# Mutating a nanobody against a DUF493 domain-containing protein

The target was a DUF493 domain-containing protein from a Lentisphaerota bacterium.

Target sequence: MQPFAIDEAEVYPATHHFRIIITAGSASRGAIEALLADFTVASPLQAGHASAGGRYQSLQVAVHLPCRADHLRLDQALRAIKGVRILL

Starting nanobody, numbered sequentially along the chain: QVQLQESGGGLVQAGGSLRLSCAKSGRSFGTNIVGWFRQAPGKEREFVAAINLSSGRTNYADSVKGRFTILRDKGMNTAYLQMNSLEPEDTAVYYCAALLLSEDGLDLTFFWGQGTQVTVSS

Computed backbone of the complex, before any changes:
């Protein structure tokens, strides 16, 4: 999975709202929770709507990012989690 | 190459306290996060708390905030989970886990400990 483009004009520090689509029932939620210990969470990880049929689960989290390097690091780490299908 | 040495656990009355420990040894690349998950009978394994052993930064599940505290030692290789105000609903097998990033940076997975039983009686 290639990373989604991060807005080149973004100014830091910033609070970024992530929507994360995972395979439902996978260990991905727990891995995201553990990873978030490395970051300043502005709004806790919360479940959104599951897909029709229940295959996918939406998660939302807001993270305070002091710099672009931290934004890239979190983006890359989230994409490294096997059950993460889409990162917006 | 990563090893986890777990200790603590046991039986305690409601309102009581327990302290779990998890010592990490061996080389892990890219991240130094250790945490606890728990699994009650018939339920899925759930996140409890995590700490970055290098920075001391933490994250907690909502269900344990204010009651549990995750700490590290000065040597930055051991995490402790201090569990206060324990309730029967906290009864579970508690697993220490280390978050491991592959050398190529493409896979982030857990290395799991064997787990320790925590039982809270009413």
């Amino acid at each position: 999975m290639q990373p989604f483009a991060i807005d080149e004009a973004e100014v830091y520090p910033a609070t970024h709202h992530f929507r994360i689509i995972i395979t439902a029932g996978s260990a991905s939620r727990g891995a995201i929770e553990a990873l978030l210990a490395d970051f300043t969470v502005a709004s806790p990880l919360q479940a959104g709507h599951a897909s029709a049929g229940g295959r996918y689960q939406s998660l939302q989290v807001a993270v305070h990012l002091p710099c672009r390097a931290d934004h890239l690091r979190l983006d890359q780490a989230l994409r490294a989690i096997k059950g993460v299908r889409i990162l917006l | 190459q990563v090893q986890l040495q777990e200790s603590g656990g046991g039986l305690v009355q409601a309102g009581g306290s327990l302290r779990l420990s998890c010592a990490k040894s061996g080389r892990s690349f890219g991240t130094n996060i250790v945490g606890w998950f728990r699994q009650a009978p018939g339920k899925e394994r759930e996140f409890v708390a995590a700490i970055n052993l290098s920075s001391g930064r933490t994250n907690y599940a909502d269900s344990v905030k204010g009651r549990f505290t995750i700490l590290r030692d000065k040597g930055m290789n051991t995490a402790y989970l201090q569990m206060n105000s324990l309730e029967p609903e906290d009864t579970a097998v508690y697993y220490c886990a280390a978050l491991l990033l592959s050398e190529d940076g493409l896979d982030l997975t857990f290395f799991w400990g064997q787990g320790t039983q925590v039982t809270v009686s009413s």

All structures and effects on binding described here came from a prediction model, and none from a laboratory experiment.

## Design 1: E103R and L108T

This CDR3 pair was predicted to be severely damaging. The binder's L108 had packed against target L35, A77, A80 and I81 and shared a backbone hydrogen bond with A80, while E103 had no steady contact. The mutant could not be placed reliably on the target, so neither mutation could be singled out. The starting nanobody remained the incumbent.

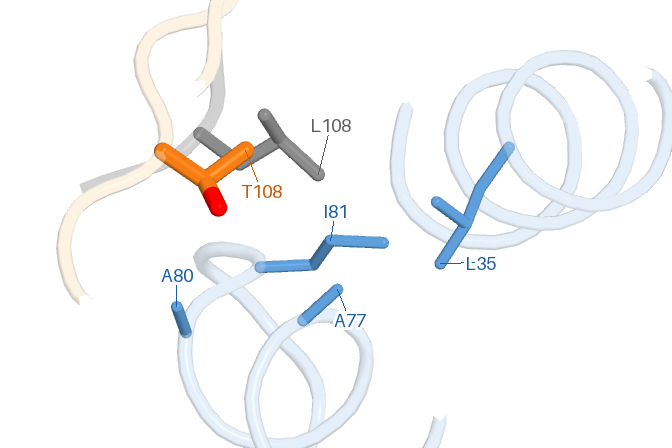
L108T beside target L35, A77, A80 and I81, with the old side chain gray, the new one orange and target residues blue. Only one of the repeated predictions is pictured each time, with dashes for its possible hydrogen bonds; the text counts only contacts that most of the models share.

## Design 2: I33V and S55V

With I33V in CDR1 and S55V in CDR2, the modelled interaction got much weaker. I33 had rested on target A34, L35 and D38, whereas S55 had no consistent partner. Valine shortened the first side chain and made the second nonpolar, but with no dependable model of the complex, their effects could not be separated.

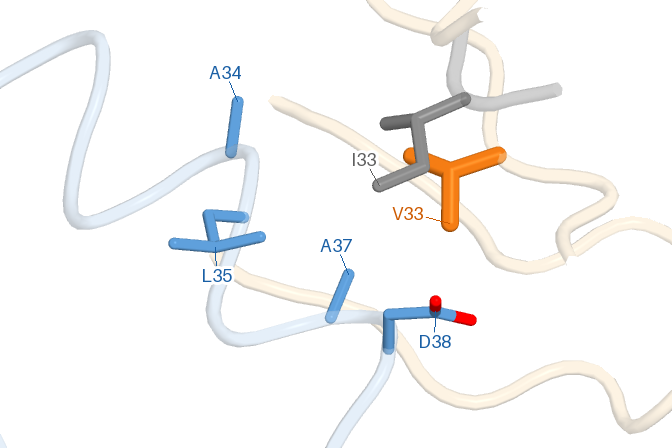
I33V with target A34, L35, A37 and D38.

## Design 3: L101I

L101I, in CDR3, was computed to be highly unfavorable and left the binding position uncertain. The leucine had only grazed target A80, so its contacts did not explain the result. Isoleucine branches closer to the backbone and may have altered the loop's shape.

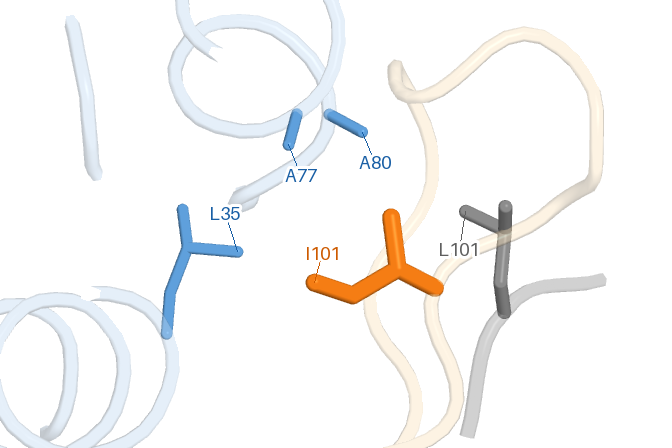
L101I near target L35, A77 and A80.

## Design 4: I33M and A50D

Combining I33M with A50D in CDR2 was predicted to be strongly deleterious. Both binder residues had packed on A34 of a target helix. Methionine added length, and aspartate brought a charge against a methyl group that could not compensate for lost water. Either might explain why no convincing complex emerged.

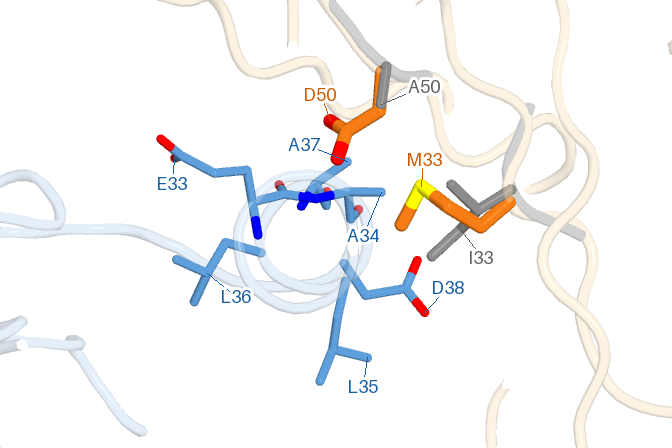
I33M and A50D along target residues E33 to D38.

## Design 5: I33V and F110L

The modelled interaction got stronger when I33V was paired with F110L in CDR3. V33 kept target A34 but gave up L35 and D38, and L110 kept target G30 and A31 but gave up A34. Elsewhere, binder L99 gained packing on target A31. Binder F47 lost target A34, L108 lost L35, and R57 lost its hydrogen bond to the F39 backbone.

Smaller hydrophobic side chains may have settled more easily against this glycine- and alanine-rich helix, although neither mutation earned the credit alone. Both were carried forward in the new incumbent.

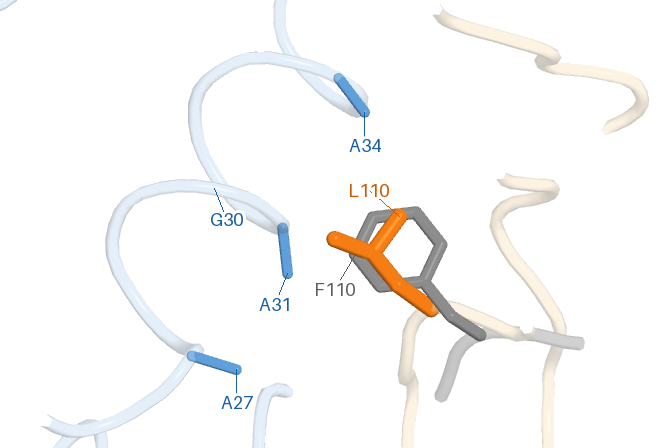
F110L facing target A27, G30, A31 and A34.

## Design 6: I51G and R57Y

These CDR2 mutations were computed to be very unfavorable. Binder R57 had packed on target D38 and hydrogen-bonded to its backbone, despite lying near the like-charged target R73. I51 had only brushed target A37. Tyrosine removed the potential repulsion but also the flexible arginine, and glycine may have loosened the binder's fold. No trustworthy pose remained.

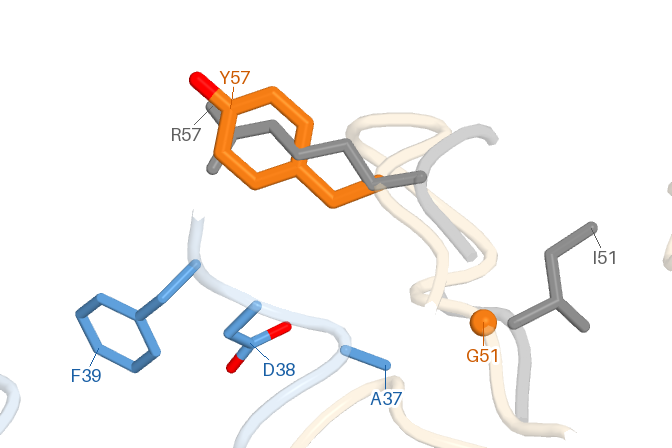
R57Y and I51G near target A37, D38 and F39.

## Design 7: V33Y

The prediction for V33Y alone was heavily damaging. Valine had packed on target A34, and the tyrosine variant found no well-defined position. A site that had accommodated isoleucine and valine probably lacked room for an aromatic ring.

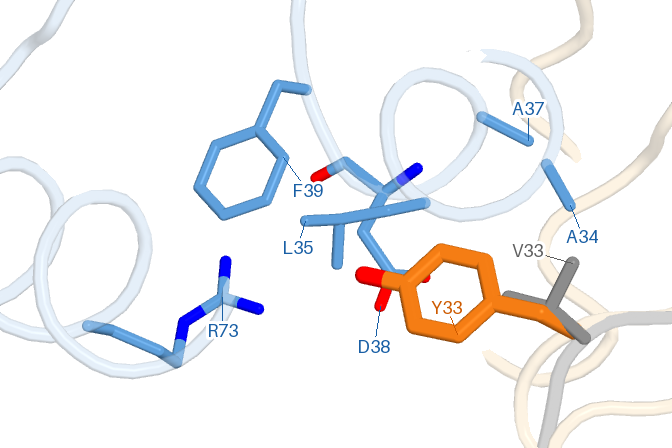
V33Y with target A34, L35, A37, D38, F39 and R73.

## Design 8: N59S and D107Y

N59S in CDR2 and D107Y in CDR3 made the modelled interaction far weaker. Binder N59 had hydrogen-bonded to the backbone of target E33 and packed on L36 and A37, while D107 had skimmed target A80 and K82. Serine may have been too short to reach the backbone, though the bulky tyrosine could also have cost the design its pose.

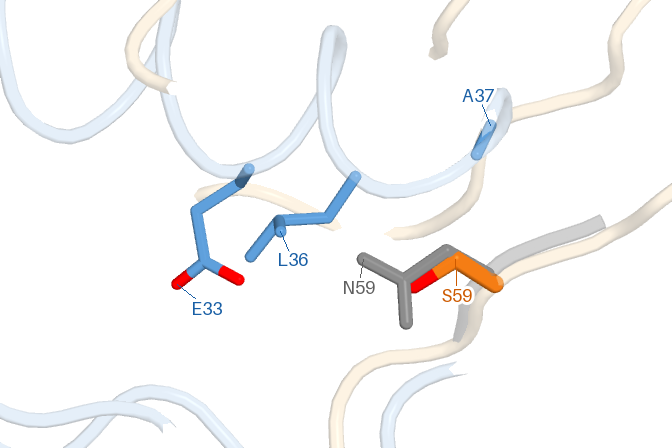
N59S beside target E33, L36 and A37.

## Design 9: A50Y

A50Y was predicted to be sharply deleterious, and the complex could not be modelled with confidence. The binder's alanine had sat close to target A34 in the starting complex. A tyrosine ring there would plausibly have held the two surfaces apart.

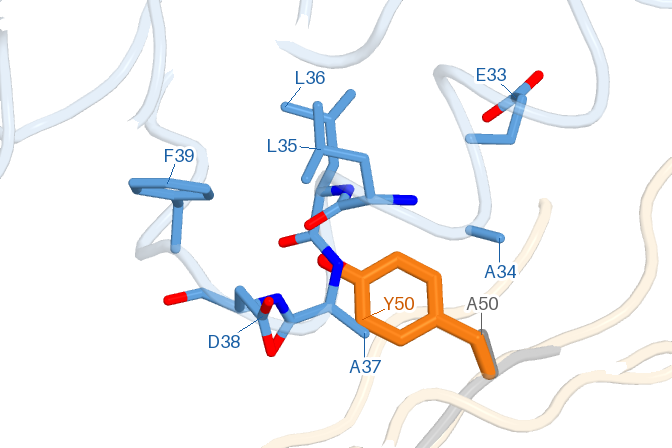
A50Y opposite target residues E33 to F39.

## Design 10: L106E and L110E

Two glutamates in CDR3, L106E and L110E, were computed to be strongly unfavorable. L110 had covered target G30 and A31, and L106 had lightly touched target A80. None of these partners could balance a negative charge, which may explain the absence of a reliable pose.

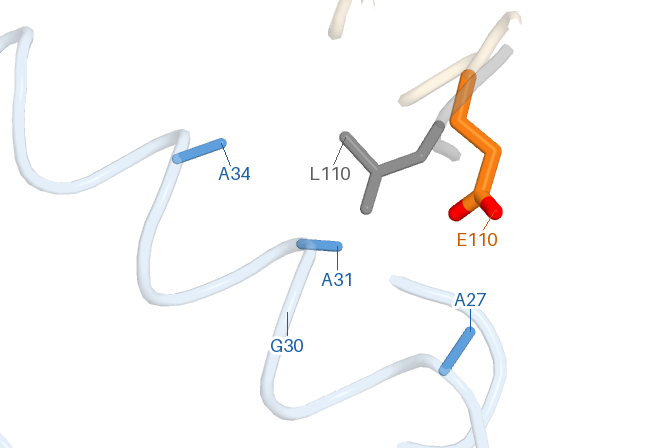
L110E with target A27, G30, A31 and A34.

## Design 11: N59G and L108T

Together, N59G and L108T were predicted to be very damaging. Glycine removed the amide that had reached the backbone of target E33, and threonine shortened a side chain that had packed on target A77, A80 and I81. The resulting model was too uncertain to show which mattered.

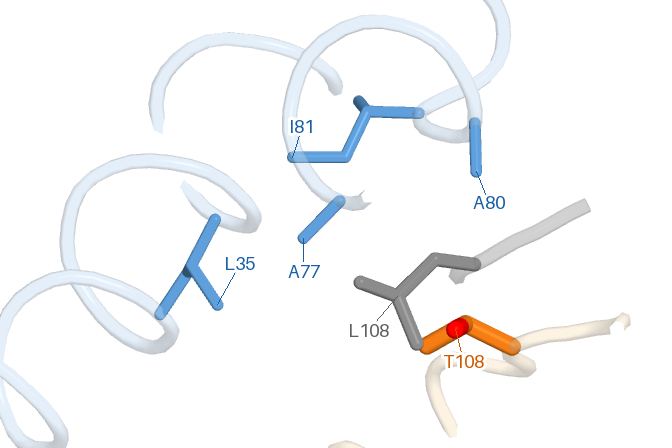
L108T near target L35, A77, A80 and I81.

## Design 12: L108T

On its own, L108T was predicted to be advantageous. Threonine preserved the packing on target A80 and I81 and the backbone hydrogen bond with A80, and it traded packing on A77 for a hydrogen bond to that residue's backbone. Binder V33 gained target A37, while N59 lost L36 and L99 lost A31.

Threonine offers both a methyl group and a hydroxyl, which likely suited the accessible backbone near the end of this target helix. This design became the incumbent. The comparison implicated N59G in design 11, and suggested that the outcome of design 1 depended on E103R or the earlier background.

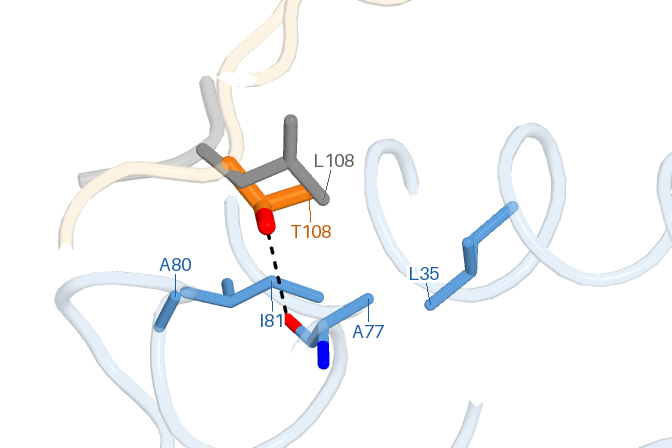
L108T against target L35, A77, A80 and I81.

## Design 13: N52S and L100V

The modelled interaction got weaker with N52S in CDR2 and L100V in CDR3. Serine kept the asparagine's hydrogen bond to target D38 and also packed against it. Binder N32 replaced T31 as another hydrogen-bond partner of D38, V33 shifted from target A37 to D38, and A50 gained packing on target A34. Position 100 made no steady contact either way. The contacts did not explain the decline, and the incumbent stayed.

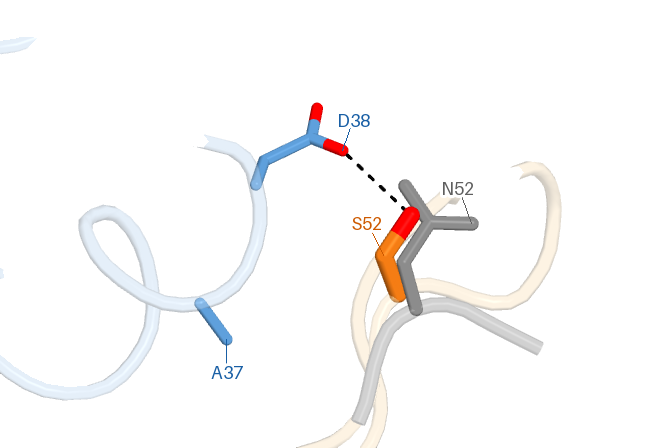
N52S beside target A37 and D38.

## Design 14: N52L and R57I

N52L with R57I was computed to be deeply unfavorable. Binder N52 had hydrogen-bonded to target D38, and R57 had bonded to its backbone while lying across A37, D38 and F39. Two purely hydrocarbon side chains probably left the aspartate short of polar partners, and no credible complex was obtained.

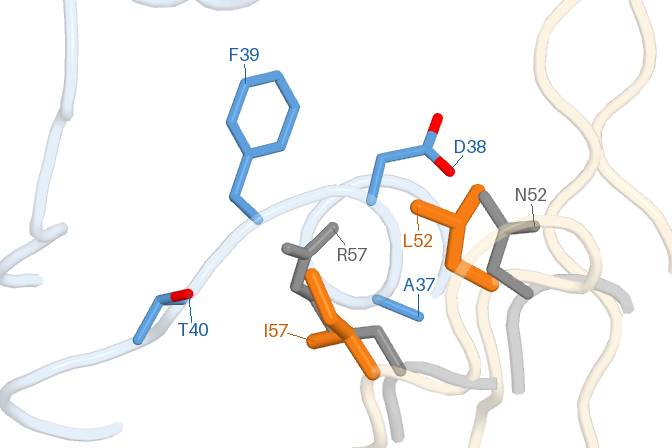
R57I and N52L with target A37, D38, F39 and T40.

## Design 15: E103R and D107E

This CDR3 pair was predicted to be beneficial. Position 103 had no steady target contact before or after, and E107 only grazed target A80, as the aspartate had. The contacts offered no explanation, though loop shape or overall charge might have contributed. Both mutations entered the incumbent, which now included the pair from design 1, a sign that the surrounding sequence mattered.

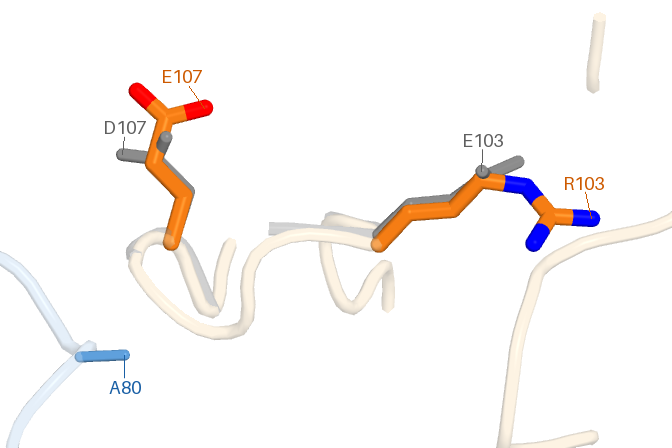
D107E and E103R, shown with target A80.

## Design 16: R57K and L110Y

R57K and L110Y left the modelled interaction much weaker, without a settled pose. Lysine kept the charge but lacked the flat guanidinium group of R57, which had packed on target A37, D38 and F39. Tyrosine put a ring and a hydroxyl where L110 had met target A31. Since phenylalanine had fitted there originally, the ring alone was an incomplete explanation.

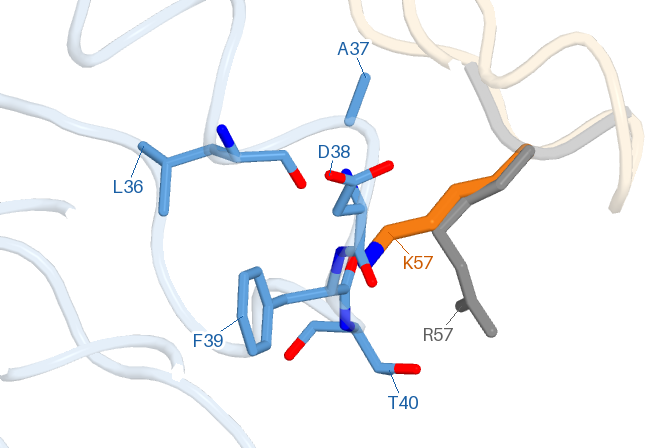
R57K along target residues L36 to T40.

## Design 17: R57F and T108G

The combination of R57F and T108G was predicted to be severely deleterious. Glycine erased the side chain that had hydrogen-bonded to target A77 and packed on A80 and I81. Phenylalanine put a rigid, uncharged ring near target D38. Either could have left the nanobody without a reliable position.

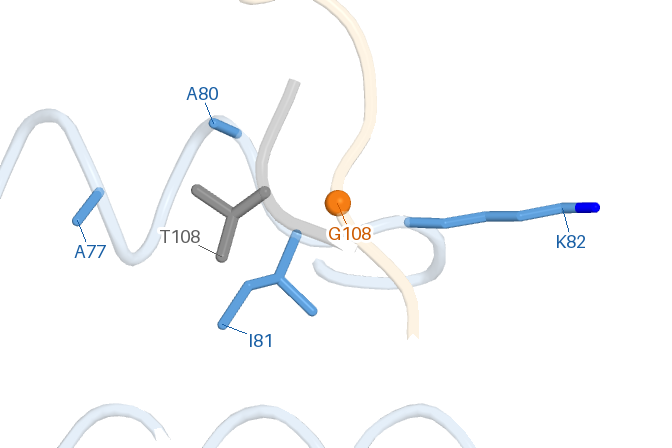
T108G with target A77, A80, I81 and K82.

## Design 18: I51L and L110K

I51L with L110K was computed to be highly unfavorable and gave no dependable complex. Binder I51 had made only marginal contact with target A37, while L110 had packed on target A31. A charge against that nonpolar patch was the likelier problem, as in design 10, though neither charged residue was tried alone.

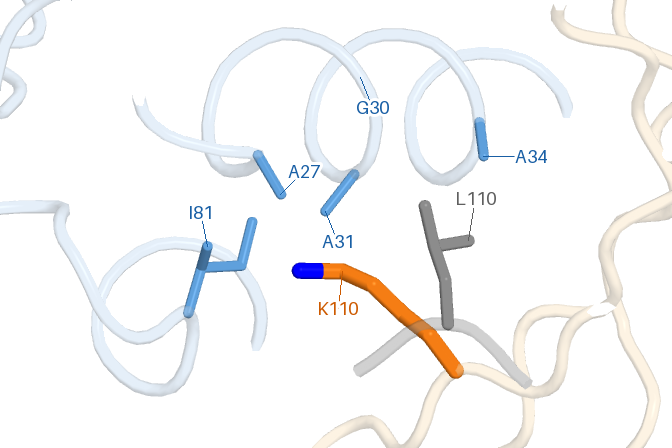
L110K facing target A27, G30, A31, A34 and I81.

## What the target wants from a binder

Design 15 was the best overall, carrying I33V, E103R, D107E, L108T and F110L. Its interface was modelled with confidence, and its predicted interaction was far stronger than that of the starting nanobody.

Final sequence: QVQLQESGGGLVQAGGSLRLSCAKSGRSFGTNVVGWFRQAPGKEREFVAAINLSSGRTNYADSVKGRFTILRDKGMNTAYLQMNSLEPEDTAVYYCAALLLSRDGLETTLFWGQGTQVTVSS

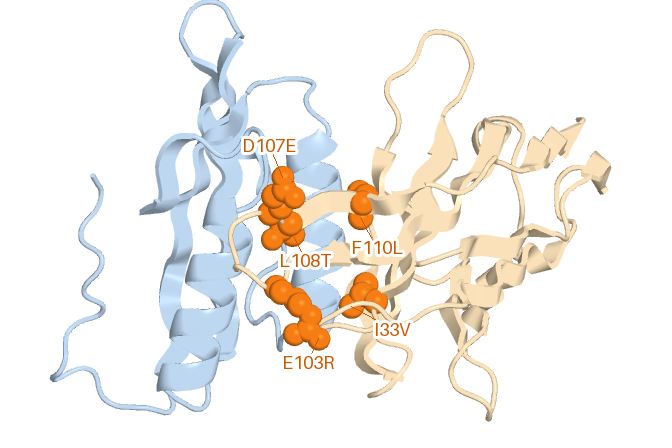
The final complex, with the target pale blue, the binder pale orange and the mutated side chains as orange spheres.

The predictions favored nonpolar coverage of the target helix from G30 to A37. Binder V33 met target A34 and A37, L99 met A34 and L35, and L110 met A31, while framework F37 and F47 rested on target G30 and E33.

Around this core, they favored well-placed polar groups. Binder T31 and N52 hydrogen-bonded to target D38, N59 bonded to target E33, and R57 lay across target A37 to F39. On the other contacted helix, binder T108 combined packing on A80 and I81 with hydrogen bonds to the A77 and A80 backbone.

The clearest things to avoid in the binder, according to the predictions, were tyrosine at 33 or 50, isoleucine at 101 and glycine at 59. Charges at 50 or 110 and replacements of N52 or R57 also fared poorly, but those were only examined alongside a second mutation.